# Mutating a minibinder against the sulfurtransferase TusA

The surface that this binder covered on TusA, a sulfurtransferase from Alphaproteobacteria, was formed by two helical stretches and the loop residues beside them. Leucines, a proline and a phenylalanine gave it a nonpolar patch, accompanied by lysines and acidic side chains. The binder was a helical miniprotein of 76 residues.

Target sequence: MINKIHELDLLGLKCPLPVLRANKKLKEFNKNEVVHILVNDPAAPEDFKTFCETKKYKLISTKKNADHTIITIKT

Starting binder sequence: HLSSRHERRWARMILRRFKRLVREGEVTPDEAIREIVETFGRKARMIVRMLRRARGSRRRMIRTIDRIIRILAAMQ

Predicted structure:
């Protein structure tokens, strides 16, 4: 099965705005699609962990780069 | 209704984050109310009603958010 891959640029947004924006956008995607979410608020990984538990998305990874964090979710 | 424990936990997380943004001047009370309404809709009518009564003052908004968090925590 080939999963579509999406990127969601949420840089510059302070929590909880990244997870709220992602919540709206992820409803547009089909199941089993991969989304790379770009954030730089250090609280965002915790927010997305809770979000995925609540909304039943799979949290694949959290990878921190020098400037931002990439949170990867499967819908 | 925020009927599940997971939904109440998520609501408390969102509210704690908005409290910080309101305290720091990053969002106005009206902006925070708009985002909460968009996020929770009818599930959170009590929350929205309480916040709307507090929208004229940053300090009242912060106190009201704290009260709502305590209410949600008590519901388990």
């Amino acid at each position: 099965m080939i999963n579509k891959i999406h990127e969601l640029d949420l840089l510059g947004l302070k929590c909880p705005l990244p997870v709220l924006r992602a919540n709206k956008k992820l409803k547009e995607f089909n199941k089993n699609e991969v989304v790379h979410i770009l954030v730089n608020d250090p609280a965002a990984p915790e927010d997305f962990k809770t979000f995925c538990e609540t909304k039943k998305y799979k949290l694949i990874s959290t990878k921190k780069n020098a400037d931002h964090t990439i949170i990867t979710i499967k819908t | 209704h925020l009927s599940s424990r997971h939904e109440r936990r998520w609501a408390r997380m969102i509210l704690r984050r908005f409290k910080r943004l309101v305290r720091e001047g990053e969002v106005t009370p009206d902006e925070a109310i708009r985002e909460i309404v968009e996020t929770f809709g009818r599930k959170a009518r009590m929350i929205v009603r309480m916040l709307r009564r507090a929208r004229g003052s940053r300090r009242r908004m912060i106190r009201t958010i704290d009260r709502i968090i305590r209410i949600l925590a008590a519901m388990q």

The binder's first helix lay across target residues P16, L20, T50 and their neighbours. The following loop reached target K14, and the second helix met target L17, L20 and K24. All structures and effects on binding were computed, not measured. Each design was made from the running best, initially the starting binder, and compared with it.

## I14M/R20N

Both mutations fell in the binder's first helix, where I14 rested against target P16 and L20, and R20 formed a salt bridge with target D41. Taken as a pair, I14M/R20N appeared to strongly disfavor predicted binding. The binder could no longer be placed reliably on the target. A longer side chain on the nonpolar patch, the loss of a charge pair, or both may have been responsible.

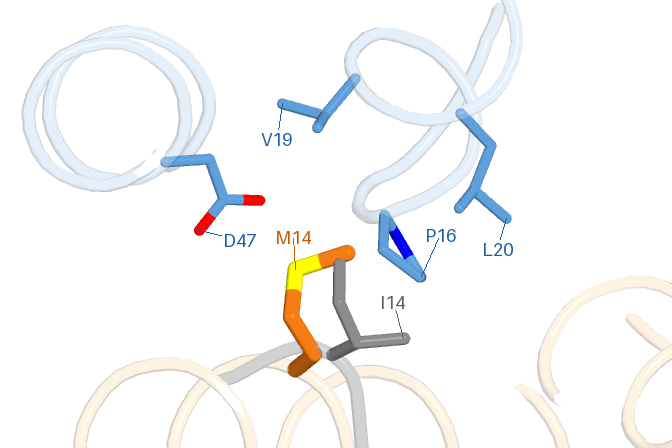
The I14M site is shown with the old side chain in gray, the new one in orange, and target P16, V19, L20 and D47 in blue. In every panel, a dashed line is a polar contact in that particular model; a bond that most other predictions lack is treated as absent in the text.

## T39S

T39, in the binder's second helix, touched target L20. The T39S variant came out at about parity in predicted affinity. Serine kept the contact, suggesting that the methyl group of threonine added little here. The starting binder remained the running best.

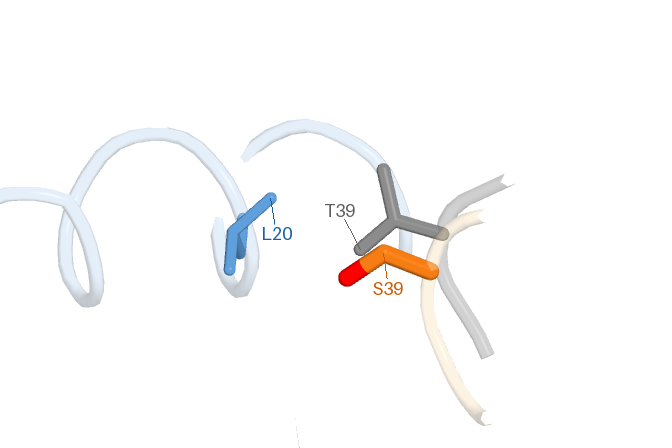
Binder mutation T39S is shown beside target L20.

## E7R/R9D

These mutations reversed two charges on the binder's first helix, where E7 only grazed target T54 and R9 paired with target E53. The modelled grip of the E7R/R9D variant on the target loosened. No dependable bound structure emerged. An aspartate near target E53 could have turned attraction into repulsion, but its effect could not be separated from that of E7R.

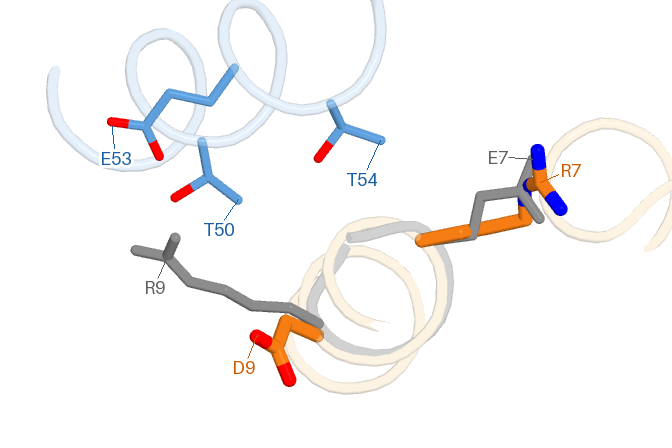
Binder mutations E7R/R9D are shown with target T50, E53 and T54.

## E35G

In the second helix, binder E35 lay against target L17. The E35G variant's predicted binding underperformed the running best. Its position on the target was uncertain, leaving no new contacts to inspect. Removing the glutamate plausibly cost both its packing surface and its charge, and glycine may also have made the helix less stable.

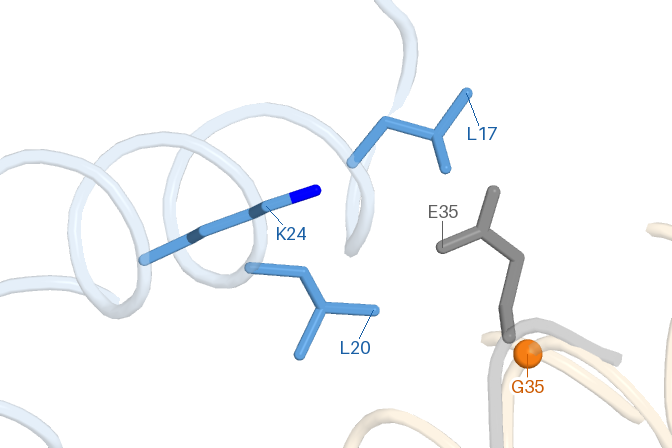
Binder mutation E35G is shown near target L17, L20 and K24.

## I14Y/E35N

This design put an aromatic ring in place of binder I14, which contacted target P16 and L20, and a neutral amide in place of binder E35, next to target L17. The prediction for I14Y/E35N was that binding was sharply down. The complex had no well-defined arrangement. Tyrosine may have been too bulky, and asparagine lacks the reach and charge of glutamate, so either could have contributed.

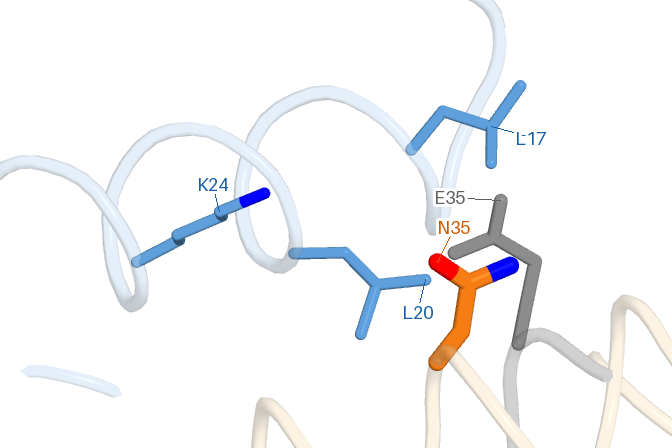
The E35N site is shown with target L17, L20 and K24.

## W10F/I14V

Two nonpolar side chains on the binder's first helix became smaller. W10 had touched target L20, T50, F51, T54 and K55, while I14 had touched target P16 and L20. Much tighter binding was computed for W10F/I14V, and it became the running best.

Binder F10 settled against target V19, T50, F51 and T54, and binder V14 kept the partners that isoleucine had. Trimming these side chains while preserving their aromatic and branched character may have let the helix sit more comfortably. This design alone could not divide the credit.

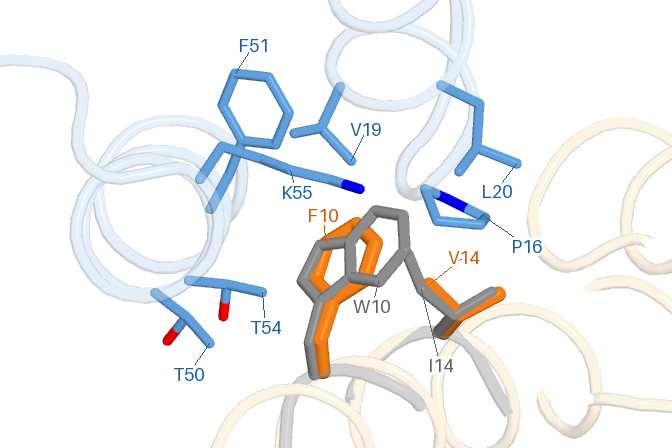
Binder mutations W10F/I14V are shown among target P16, V19, L20, T50, F51, T54 and K55.

## V14I

Binder V14, lying on target P16 and L20, was returned to isoleucine while binder F10 was retained. Taken on its own, V14I appeared to disfavor binding in the prediction. Isoleucine reached the same target residues, so the contacts did not explain the difference, though its extra carbon may have crowded the site. The reversal did show that valine contributed to the preceding predicted gain.

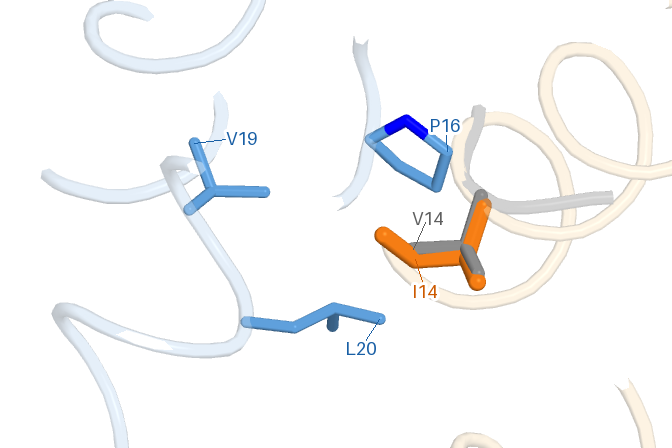
Binder mutation V14I is shown against target P16, V19 and L20.

## V14L/F18M

Binder V14 and F18 sat a helical turn apart and shared target P16 and L20, with F18 also reaching target L17. The V14L/F18M variant gave a large loss of predicted affinity. No trustworthy binding geometry was found. Leucine may have overfilled the space that valine occupied, or flexible methionine may have been a poor substitute for a flat ring.

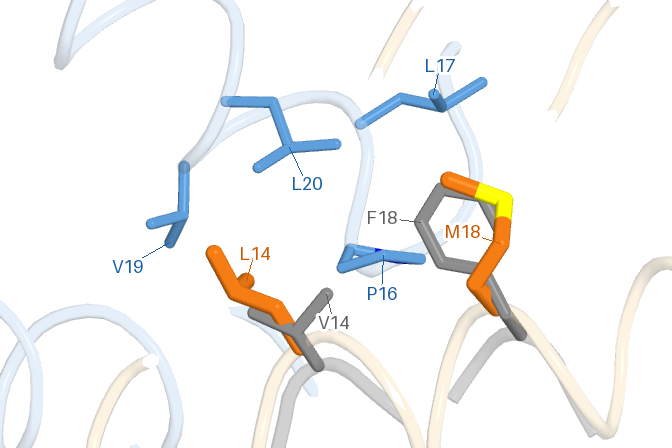
Binder mutations V14L/F18M are shown with target P16, L17, V19 and L20.

## E26R/T39V

E26, in the binder's loop, formed a salt bridge with target K14, and binder T39 leaned on target L20. With E26R/T39V, the predicted grip on the target loosened greatly. Binder V39 still met target L20, but binder R26 now held a positive charge close to target K14. Binder V14 and R17 also lost touch with target P16 and C15, respectively. Repulsion was a likely cause, although a cost from T39V could not be excluded.

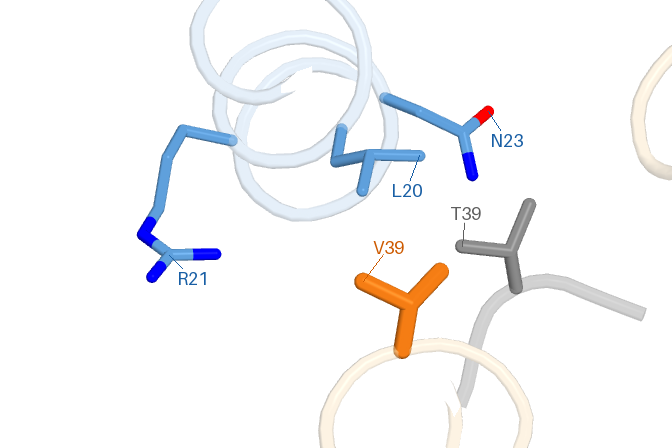
The T39V site is shown with target L20, R21 and N23.

## E35A

In the running best, binder E35 both lay against target L17 and formed a salt bridge with target R21. The E35A variant's computed binding fell far short of the running best. Alanine lost those interactions and only brushed target L20, while binder E38 parted from target K24 and binder V14 from target P16. Since alanine suits helices, the setbacks with both alanine and glycine pointed to the missing glutamate side chain more than to backbone flexibility.

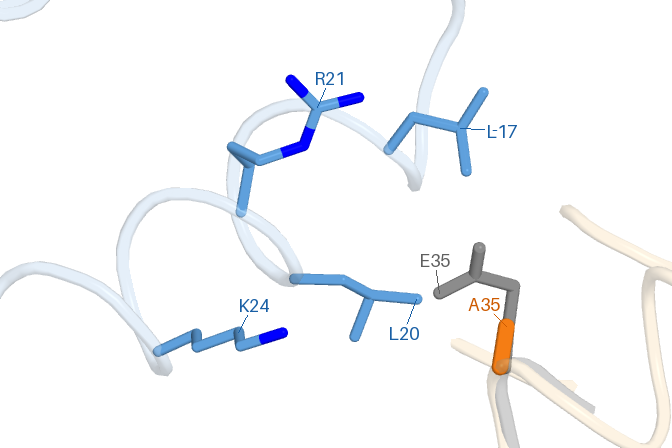
Binder mutation E35A is shown among target L17, L20, R21 and K24.

## E38K

Binder E38, on the second helix, rested against target K24 and paired with its charge. The call for E38K was that predicted binding was down. The new lysine sat near the like-charged target R21, and packing against target K14, P16 and L17 thinned elsewhere. This basic part of the target probably preferred an acidic partner.

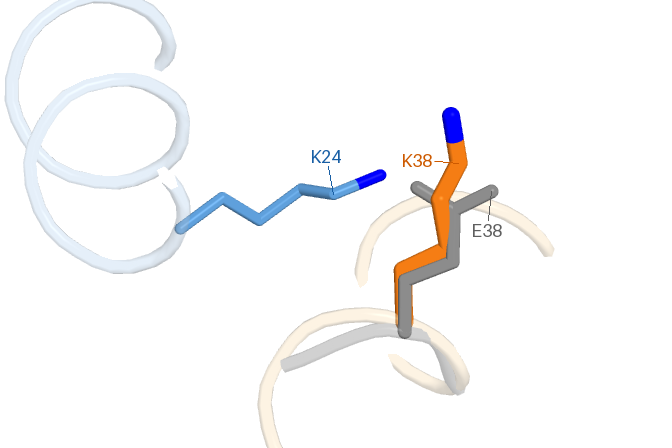
Binder mutation E38K is shown beside target K24.

## M13V

From the first helix, binder M13 extended to target D47 and T50. Weaker binding was computed for M13V. Valine retained target T50 but no longer reached target D47, against which binder R17 now packed. The position seemed to benefit from the length and flexibility of methionine, so the valine that suited the neighbouring position was a poorer fit here.

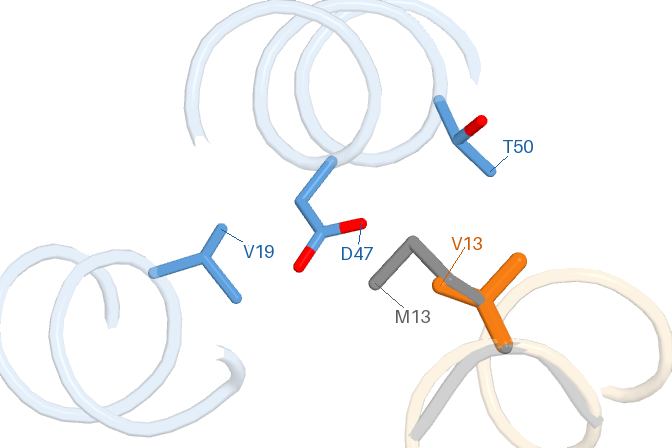
Binder mutation M13V is shown with target V19, D47 and T50.

## E38F

Binder E38, the salt-bridge partner of target K24, was next exchanged for an aromatic residue. By itself, E38F appeared to weigh heavily against predicted binding. The ring lay along target R21 and K24, and contacts shifted on the first helix: binder E7 paired with target K55, binder F10 traded target V19 for N23 and K55, and binder R9 and M13 lost target E53 and D47, respectively. Added packing apparently could not replace the negative charge, which lysine had also lacked.

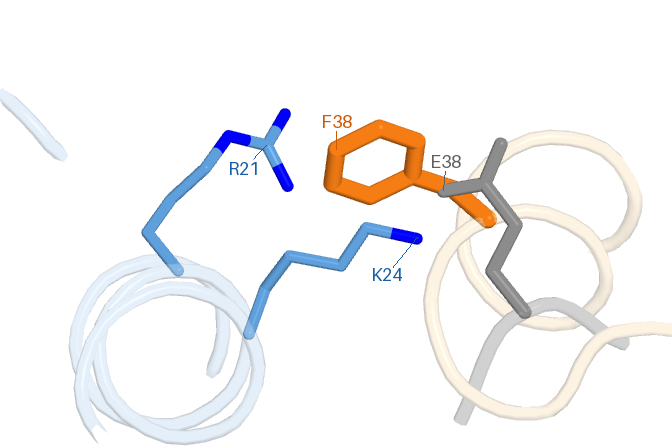
Binder mutation E38F is shown next to target R21 and K24.

## E7D/F18V

Two side chains of the binder's first helix were shortened: E7, which scarcely reached target T54, and F18, which covered target P16, L17 and L20. The E7D/F18V variant led to a steep drop in predicted affinity. How it would sit on the target was unresolved. Losing the ring seemed the likelier cause, given its broader contact, but neither mutation was tried alone.

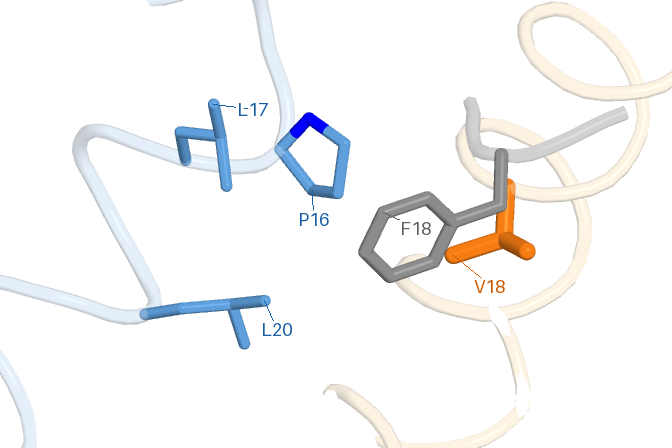
The F18V site is shown with target P16, L17 and L20.

## H6D

Near the start of the first helix, binder H6 rested on target T54. The modelled grip of the H6D variant tightened, and the mutation joined W10F/I14V in the running best.

Aspartate kept the contact with target T54 and added a salt bridge to K56 in a target loop, a plausible source of the gain. Packing also shifted. Binder R9 gained target T54, and binder F10 exchanged target V19 for L20 and K55, while binder V14 and F18 let go of target P16 and L17, respectively.

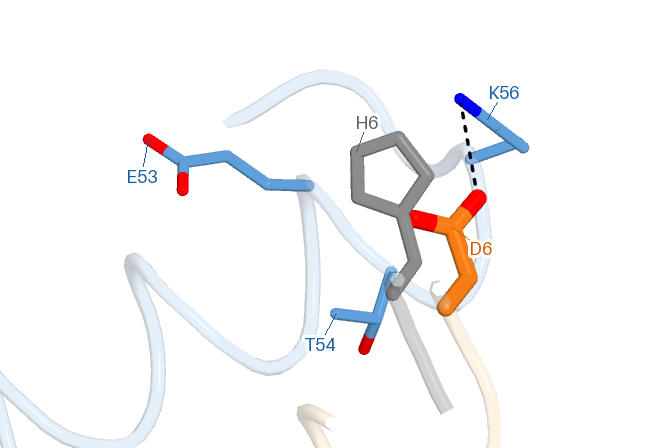
Binder mutation H6D is shown with target E53, T54 and K56.

## F10M

The ring of binder F10 now sat among target L20, F51, T54 and K55. The F10M variant was predicted to bind less well than the running best. Methionine kept these partners except for target L20. Elsewhere, binder V14 regained target P16 and binder R9 left target T54. A rigid ring probably filled this site beside target F51 better than a flexible chain did.

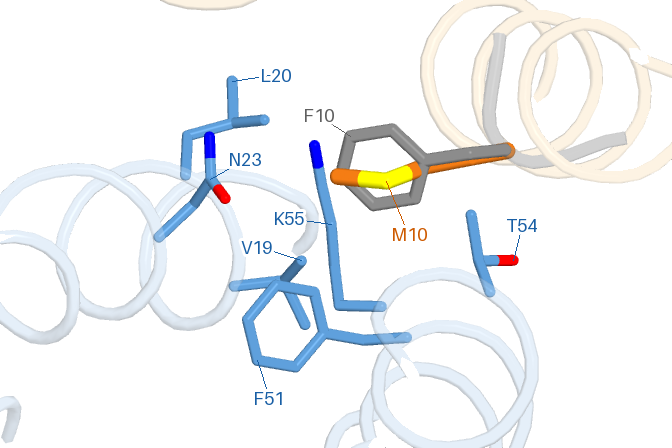
Binder mutation F10M is shown among target V19, L20, N23, F51, T54 and K55.

## M13D

Binder M13, in contact with target D47 and T50, was replaced by aspartate. For M13D, the computed verdict was that binding was far down. No convincing placement of the binder remained. Like valine, aspartate lacks the reach of methionine, and it would also have brought a negative charge toward target D47, which may explain the heavier penalty.

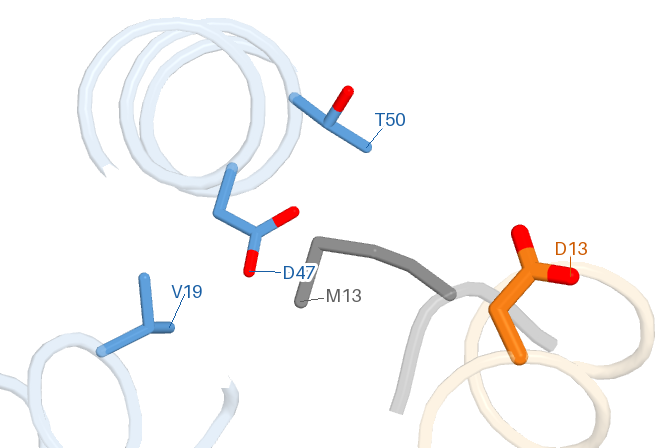
Binder mutation M13D is shown near target V19, D47 and T50.

## R17G

On the first helix, binder R17 lay against target C15, P16 and D47 and formed salt bridges with target E46 and D47. Tighter binding was computed for R17G, and it was carried forward in the running best.

Glycine made only glancing contact with target C15 and P16. However, binder F10 moved from target L20 to V19, binder M13 also reached target V19, and binder F18 recovered target L17. Removing the long arginine may have let these nonpolar neighbours settle better. Its salt bridges may also have been worth little, because charged groups pay a price for shedding water.

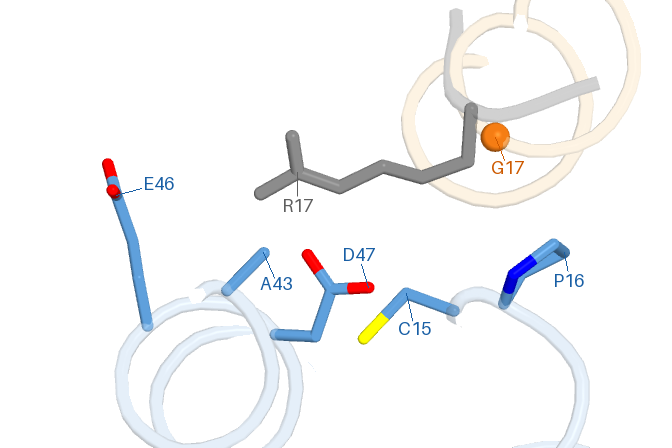
Binder mutation R17G is shown with target C15, P16, A43, E46 and D47.

## F18Y/L21M

Further along the first helix, binder F18 contacted target P16, L17 and L20, and binder L21 contacted target K14, P16 and L17. Taken together, F18Y/L21M appeared to strongly disfavor predicted binding. Tyrosine retained only target L20, and methionine lost target K14. At the helix's other end, binder D6 gave up its pairing with target K56 and approached the like-charged target E53. A hydroxyl on the nonpolar patch may have displaced the helix, though L21M could also have contributed.

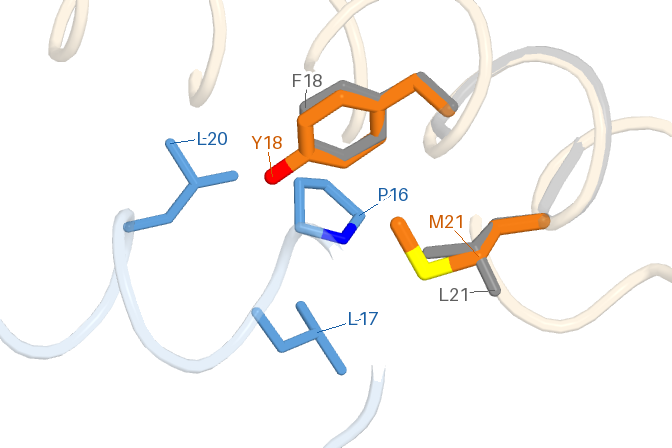
Binder mutations F18Y/L21M are shown with target P16, L17 and L20, with the old binder laid onto the new pose.

## The overall best: H6D/W10F/I14V/R17G

The best design carried H6D/W10F/I14V/R17G. Its interface was modelled with confidence, and its predicted binding was far better than that of the starting binder.

Final binder sequence: HLSSRDERRFARMVLRGFKRLVREGEVTPDEAIREIVETFGRKARMIVRMLRRARGSRRRMIRTIDRIIRILAAMQ

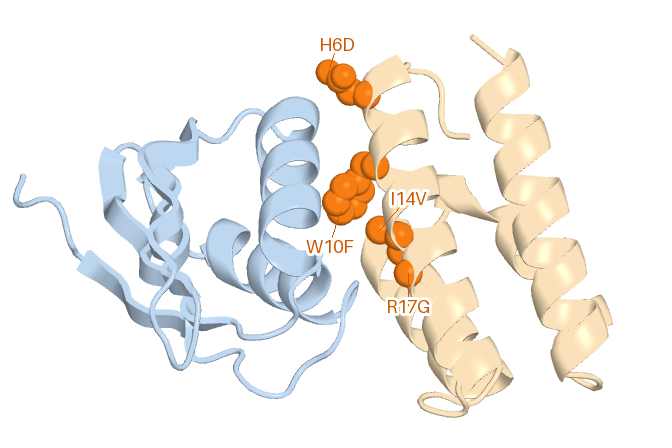
The whole final complex is shown with the target in pale blue, the binder in pale orange, and the side chains that differ from the start as orange spheres.

## What TusA wants from a binder

The predictions favored a closely fitted nonpolar face on the binder's first helix, made of F10, M13, V14, F18 and L21 and covering target P16, L17, V19, L20 and F51. Binder position 10 did better with phenylalanine than methionine, position 13 with methionine than valine or aspartate, and position 14 with valine than isoleucine. Every design that replaced binder F18 or put methionine, leucine or tyrosine at position 14 fared much worse, although each carried a second mutation. At binder position 17, glycine was preferred to arginine despite the salt bridges given up.

Around that face, the predictions favored acidic side chains opposite the target's basic ones: binder D6 with target K56, binder E35 with target R21, and binder E38 with target K24. They also supported keeping binder E26 opposite target K14 and binder R9 opposite target E53, though only through paired mutations. Binder position 39 accepted threonine or serine about equally.

The changes to avoid, by these predictions, were placing like charges together, removing the glutamates at binder positions 35 and 38, and adding bulk at position 14, where the first helix met target L20.